# Refining a minibinder against a cyclic nucleotide-binding domain protein

The target, taken from a cyclic nucleotide-binding domain-containing protein of Desulfosarcina: MYIPQTELFWGLNQHVVSRVMAIAERQVFNPGDVLFHHGDAARFLYILAQGEVKIAMDESGKCVYTGNRVGEAFGWGCLVNCDTYGGSAVCETPVVVLRIDRERLLKLFDSDMESGYLFFKHLSCALGCRLVQACQQVPSTG

The starting design, a minibinder of 90 residues: MSQEYLDEIIEAFADKYPDEYDVYFNIQEPDDEEEVLDLYVFDLNENSFFKATLEIEYDEDDEYIYYEIILYDEDGEELLSDEDYLDLNR

This is the structural model for those sequences.
């Protein structure tokens, strides 16, 4: 299966990307399976390789994000100083992900801080775009 | 080289090995004259990552793209070489 490059890896040193891929774990899920629940310890970043995943806020069940593009990253709370996931990730279809341990990823960037800078710069950009999109879909309360 | 042709070549390779490899493409710095590109191939059976290269060459009439994908182990030794072509007319 061909997985296009995620924006998070753009411009990173090839050696660093190779080491990230070496620590990644491929996981397969069925429709209805849950990758993580709201409140679970935020230990992993996920990259979508196949299928569709919805992120829902636990208490309301409202979908706040749908991941359906190959190479898309989610579960980023583990990288932005959140101790727990802010929502539940539910598989809508058969799903394949690459799961990356937070601690191992951060240690890798400690050894190559330029790659870490670029990675988090790209993450910030991606989250900013998602924030703008979410604000455009929520009616203003004035 | 068109990104559309690159995607088609990489997809064709991945389709040959659907139970063996997941293929990742990483564009470092686009160079229109660069005919050798780096790929990242995940071996589904070994649950491990290989480095790979994609080398391409157009024929004289620009009707075909000939390509070679080479996978390398940790020591830089060739594990697999796959040569094929893309028919630009069909």

The site centres on the target's N-terminal strand, M1 to I3, and continues through Q5, F9 and W10 to a helical face bearing Q14, V17, S18 and M21. Target strand residues R26 and L98 also take part. The binder's first strand pairs with the target's N-terminal strand through backbone hydrogen bonds, while its first helix lies against target Y2.

Every structure and every effect on binding described here is computed, not measured. Each mutant is made from the best design so far, called the reference, and compared with it.

## 1. Positions 22 and 25

What happens with D to V at position 22, in the binder's first strand, together with F to I at position 25, in the following loop?

Result: The mutant ranks far lower than the starting design, which remains the reference.

Binder D22 forms a salt bridge with target R26 and rests on target M1 and I3, while binder F25 lies against target Y2. The mutant cannot be placed reliably on the target. Losing the charge, the aromatic ring or both could be responsible.

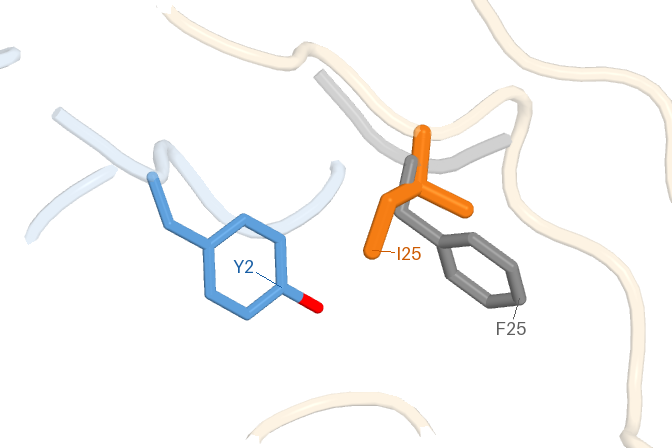
F to I at position 25 beside target Y2, with the mutant laid onto the reference pose, the old side chain in gray, the new one in orange and the target in blue. Only one of the repeated predictions is pictured each time, with dashes for its possible hydrogen bonds; only those that persist from model to model count as bonds in the text.

## 2. Position 26

Does N to Q at position 26, which lengthens an amide side chain in the binder's loop, make a difference?

Result: The ranking is essentially unchanged, and the reference stays.

Binder N26 touches target Q5, whereas glutamine hydrogen-bonds to target Y2. One contact seems to be traded for another of similar worth.

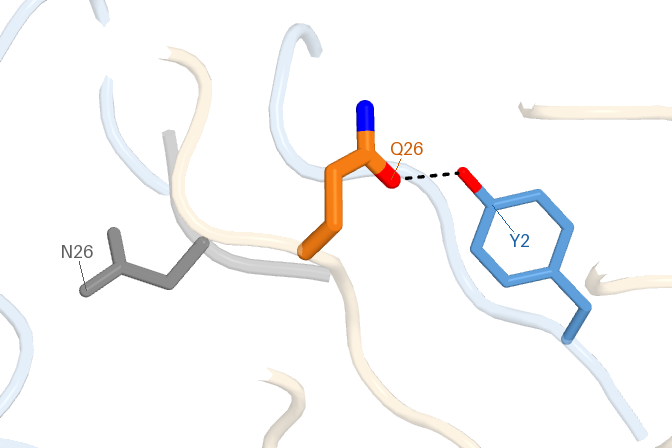
N to Q at position 26 near target Y2, with the reference binder laid onto the mutant's pose.

## 3. Position 24

How does the binder's first strand take Y to V at position 24?

Result: This is a poorer predicted binder, so tyrosine stays.

Binder Y24 covers a hydrophobic patch formed by target I3, M21 and L98. Valine suits a strand but is probably too short to span that patch, although the mutant's placement is too uncertain to show this.

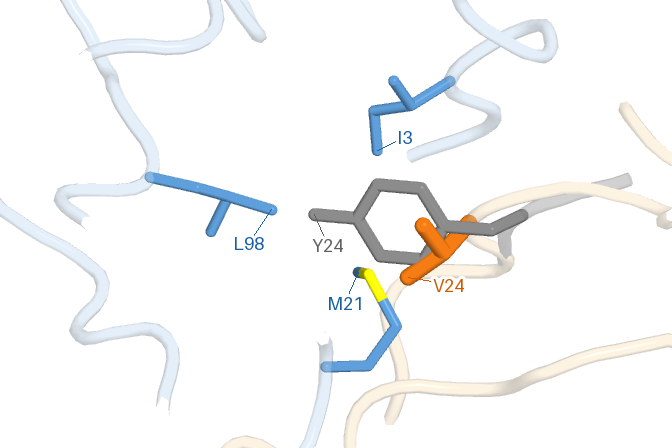
Y to V at position 24 with target I3, M21 and L98, the mutant laid onto the reference pose.

## 4. Positions 22 and 29

What comes of combining D to E at position 22, in the first strand, with E to P at position 29, in the loop?

Result: The pair ranks higher, and both mutations enter the reference.

Binder E22 keeps the salt bridge to target R26 and the contacts with target M1 and I3, and its longer side chain now also lies against that arginine. Elsewhere, binder D38 gains a hydrogen bond to target S18, and binder E11 leaves target Y2. Position 29 has no consistent contact before or after, though proline may stiffen the loop. Neither mutation can be credited alone.

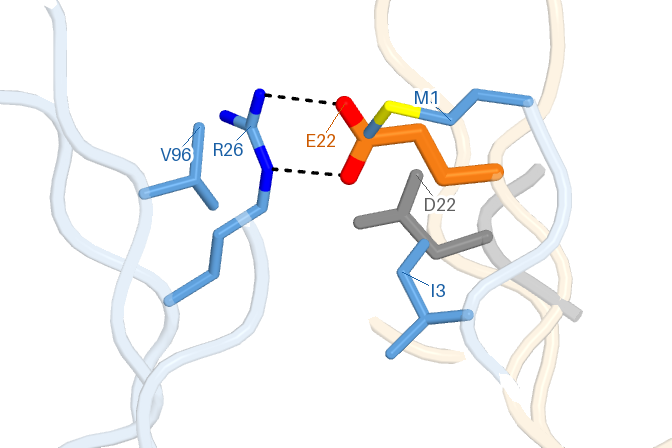
D to E at position 22 among target M1, I3, R26 and V96.

## 5. Position 25

What does an added hydroxyl do, with F to Y at position 25 in the loop?

Result: The mutant ranks lower and is set aside.

In the reference, binder F25 leans on target Y2, and its backbone pairs with those of target I3 and Q5. Tyrosine adds packing against target I3 and P4 but loses the backbone bond to Q5. The extra packing apparently does not repay that loss.

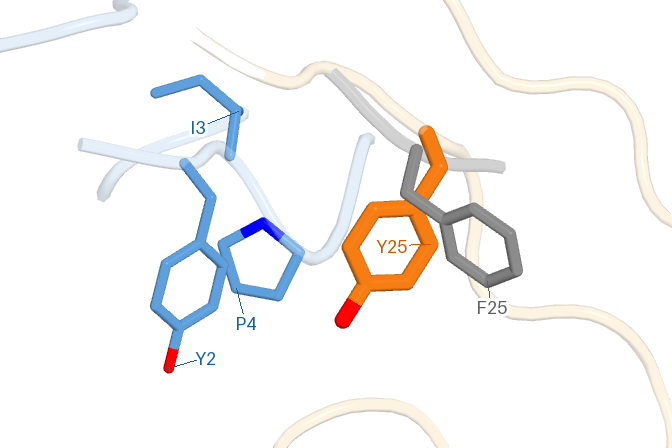
F to Y at position 25 beside target Y2, I3 and P4.

## 6. Positions 21 and 49

How do Y to R at position 21, in the first strand, and F to I at position 49, in the third, fare together?

Result: They give a far poorer predicted binder, and neither is kept.

Binder Y21 only grazes target M1 in this reference, while binder F49 sits against target M21 and L98. No dependable arrangement emerges for the mutant. Reduced hydrophobic cover at 49 and a new positive charge at 21 are both plausible causes.

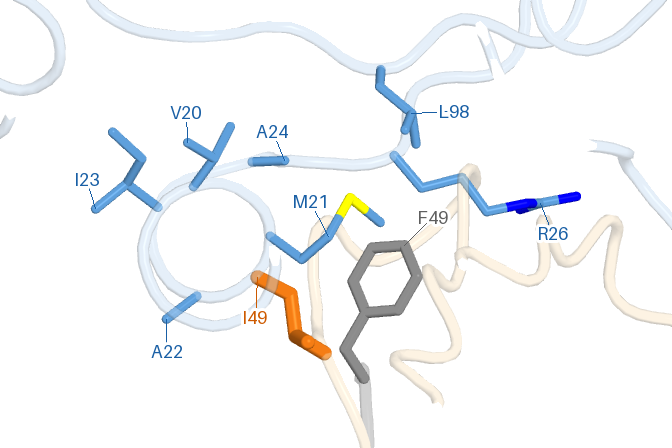
F to I at position 49 near target M21, R26 and L98, with the mutant laid onto the reference pose.

## 7. Position 27

Does the loop respond to a polar replacement, I to N at position 27?

Result: The mutant ranks about level with the reference, which keeps isoleucine.

Binder I27 hydrogen-bonds to target Q5 through its backbone, and asparagine only brushes that residue. The unchanged ranking suggests that the isoleucine side chain contributes little here.

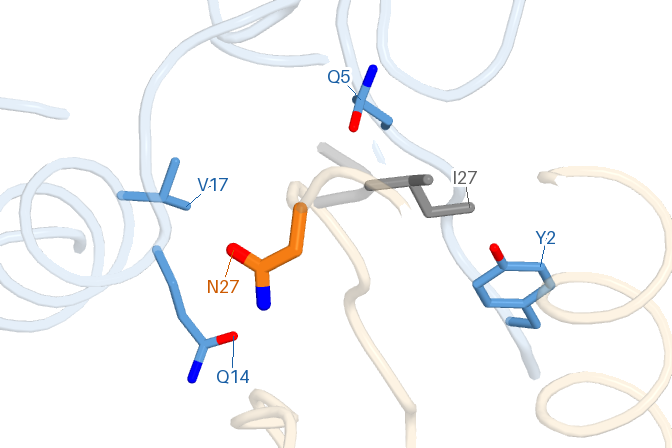
I to N at position 27 with target Y2, Q5, Q14 and V17.

## 8. Position 26

What if the loop takes on a negative charge, through N to D at position 26?

Result: Predicted binding is poorer, and the mutation is dropped.

Binder N26 now nestles against target Q5, F9 and V17. Aspartate is nearly the same size, but a charge is costly to bury beside nonpolar groups. That is a likely explanation, though the mutant has no trustworthy pose to confirm it.

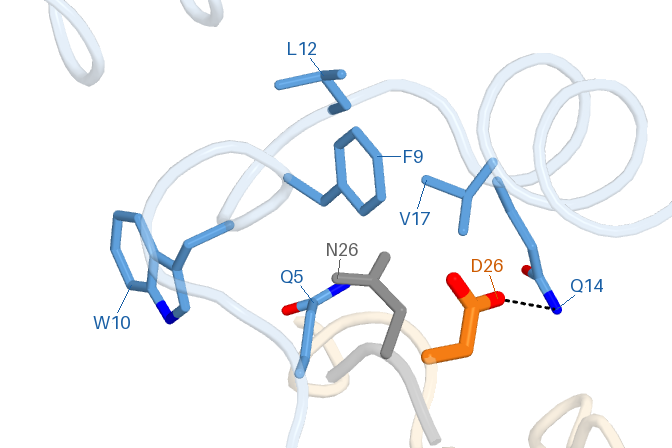
N to D at position 26 near target Q5, F9 and V17.

## 9. Position 25

How does a small amide compare with an aromatic ring, in F to N at position 25?

Result: It ranks higher, and this mutant becomes the reference.

Like phenylalanine, binder N25 rests on target Y2 and pairs its backbone with target I3. It adds a hydrogen bond to Y2 and packing against target P4 and Q5, while its backbone still bonds to Q5. Its neighbour N26 gains a backbone bond to target Q14 and contact with target M21.

Binder E11 replaces D7 in packing against target Y2, and binder D38 and Y40 lose their bonds to target S18. On balance, a compact polar residue seems to seat the loop better.

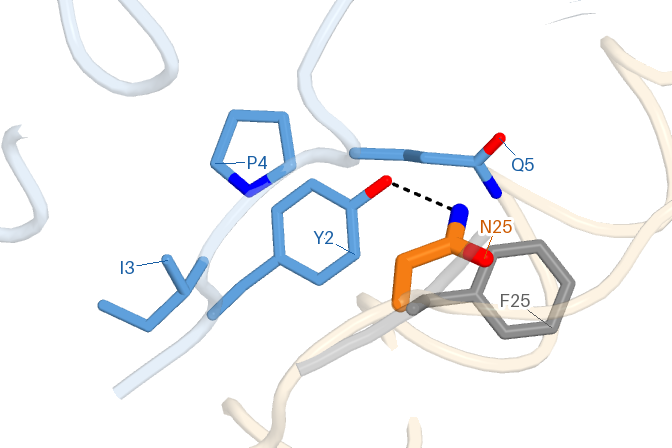
F to N at position 25 beside target Y2, I3, P4 and Q5.

## 10. Position 3

What is the effect of Q to R at position 3, near the start of the first helix?

Result: The mutant is a better predicted binder and takes over as the reference.

Binder Q3 scarcely reaches target Q5, but arginine hydrogen-bonds to it, probably helped by its length. Meanwhile binder Q28 gives up its own bond to target Q5 and gains one to the backbone of target L12, so the benefit may be partly indirect.

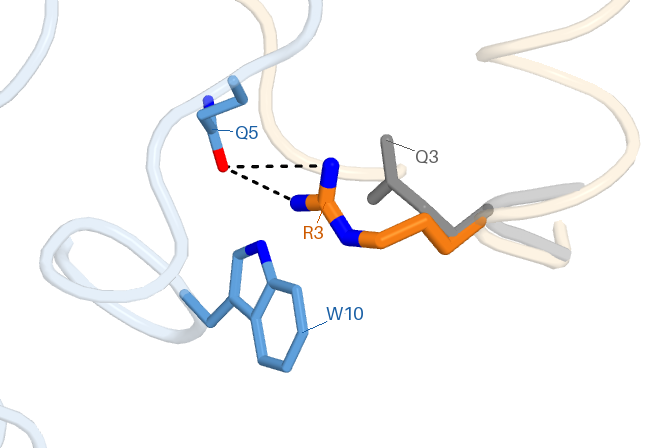
Q to R at position 3 with target Q5 and W10.

## 11. Position 28

What follows from Q to G at position 28, in the loop?

Result: The design ranks far lower, so glutamine is retained.

Binder Q28 hydrogen-bonds to the backbones of target F9 and L12, lies against target L12, Q14 and V17, and bonds to Q14 through its own backbone. Glycine merely skims target Q5, W10 and G11. Binder N25 and N26 also lose their backbone bonds to target Q5 and Q14, respectively, despite some new packing elsewhere. The glutamine appears to anchor the whole loop.

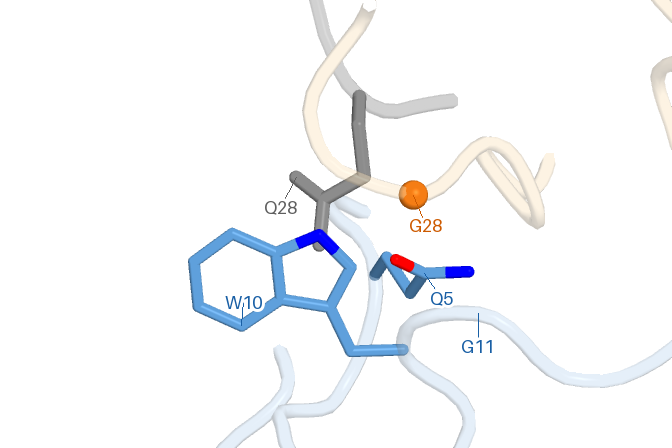
Q to G at position 28 near target Q5, W10 and G11, with the reference binder laid onto the mutant's pose.

## 12. Position 26

How does a flexible, nonpolar side chain behave in the loop, with N to M at position 26?

Result: This mutant ranks higher and is the new reference.

Binder M26 keeps the backbone bond to target Q14 and the contact with target M21, and extends to target F9 and V17. Binder Y40 regains its bond to target S18, binder F49 shifts from target R26 to M21, and binder N25 leaves target P4. A largely hydrophobic pocket would explain why methionine helps while, in earlier references, glutamine is neutral and aspartate harmful.

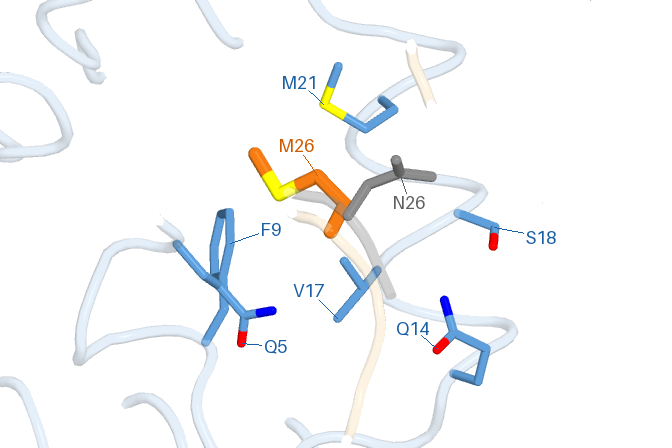
N to M at position 26 among target F9, Q14, V17 and M21.

## 13. Position 25

What does a long, positive side chain bring, with N to R at position 25?

Result: A far poorer predicted binder emerges, and asparagine stays.

Arginine still touches target Y2 and makes backbone bonds with target I3 and Q5, but the hydrogen bond to Y2 disappears. Binder M26 loses its bond to target Q14, and binder R3 and Y24 lose contact with target W10 and M21, respectively. Since asparagine also outranks phenylalanine, which outranks tyrosine, small size and a well-placed polar group probably both matter.

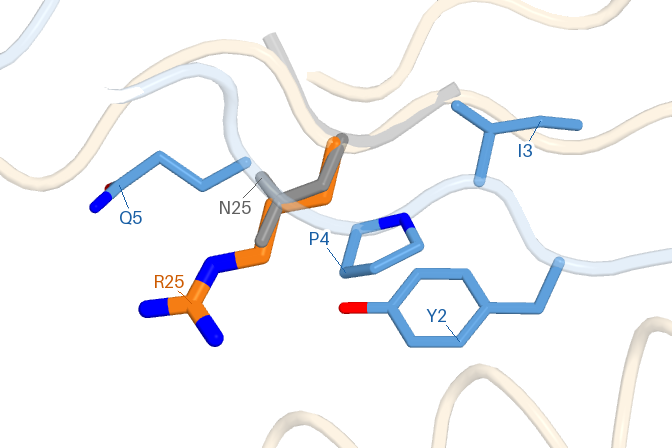
N to R at position 25 beside target Y2, I3, P4 and Q5.

## 14. Position 40

How does the second strand respond to Y to W at position 40?

Result: The mutant ranks far lower and is not carried forward.

Both rings lie against target S18 and M21, but only tyrosine hydrogen-bonds to S18. With tryptophan, the loop also rearranges: binder N25 loses its backbone bond to target Q5, and that of binder M26 switches from target Q14 to Q5. The missing hydroxyl and the added bulk may each contribute.

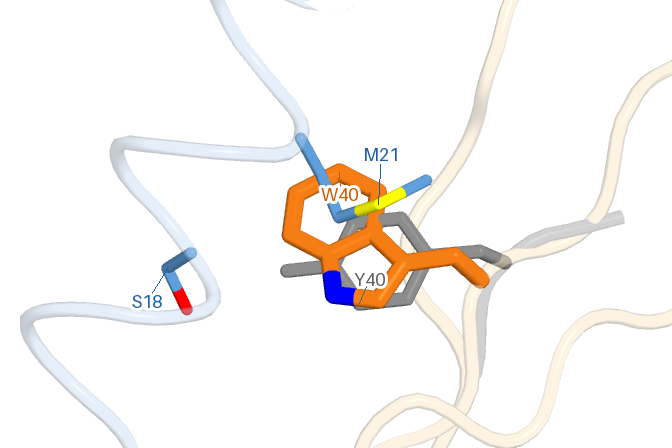
Y to W at position 40 against target S18 and M21.

## 15. Position 21

Where does Y to E at position 21, in the first strand, leave the design?

Result: It ranks far below the reference, which is unchanged.

Binder Y21 pairs with target M1 through backbone atoms, which glutamate also has, yet the mutant finds no reliable placement. The contacts do not explain this. Tyrosine may support the binder's own fold, which would also fit the earlier double mutant carrying arginine here.

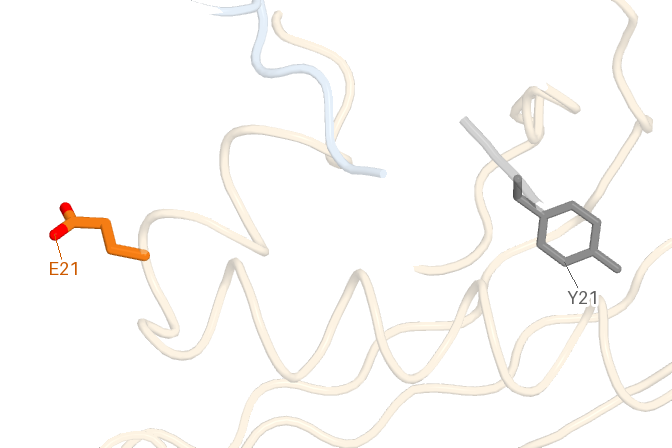
Y to E at position 21, with the mutant laid onto the reference pose.

## 16. Position 7

What happens in the first helix with D to M at position 7?

Result: The mutant is a much poorer predicted binder, so aspartate remains.

Binder D7 both touches target Y2 and hydrogen-bonds to it, while methionine keeps only the packing. Binder N25, M26 and Q28 also lose bonds to target Q5, Q14 and L12, respectively, although new packing appears elsewhere. The aspartate's bond may help hold the binder at an angle that suits the loop.

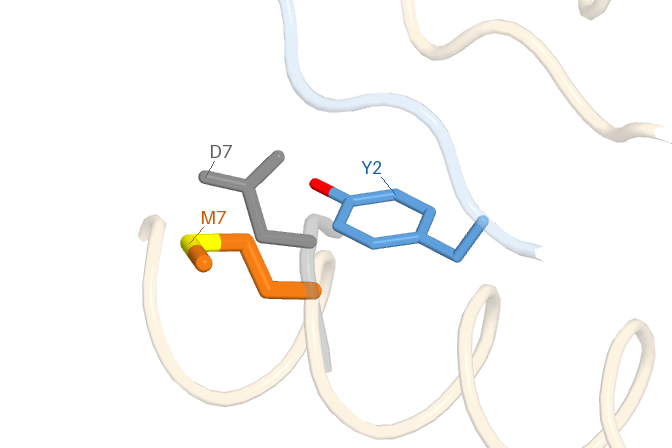
D to M at position 7 beside target Y2.

## The final design

The best design overall is mutant 12: MSREYLDEIIEAFADKYPDEYEVYNMIQPPDDEEEVLDLYVFDLNENSFFKATLEIEYDEDDEYIYYEIILYDEDGEELLSDEDYLDLNR

It carries Q to R at position 3, D to E at position 22, F to N at position 25, N to M at position 26 and E to P at position 29. It ranks far higher than the starting design, and its interface is predicted with confidence.

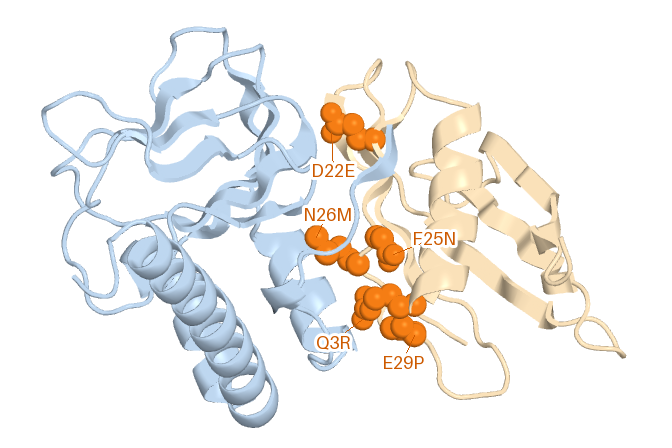
The final complex, with the target in pale blue, the binder in pale orange and the side chains that differ from the start as orange spheres.

## What this target wants

The predictions favor a binder strand whose backbone pairs with target M1 and I3. Along it, they favor tyrosine at 21, an acidic residue at 22 facing target R26, and a large ring at 24 over target I3, M21 and L98.

In the binder's loop, the preferred side chains are a compact amide at 25 to bond with target Y2, methionine at 26 to meet target F9, V17 and M21, and glutamine at 28 to reach the backbone of target F9 and L12. Hydrogen bonds from binder R3 to target Q5, binder D7 to target Y2 and binder Y40 to target S18 complete the arrangement.

The predictions disfavor shrinking positions 24 or 28, adding bulk at 25, placing a negative charge at 21 or 26, and giving up the hydrogen-bonding groups at 7 or 40. Extra packing is not enough when it comes at the expense of the loop's hydrogen bonds.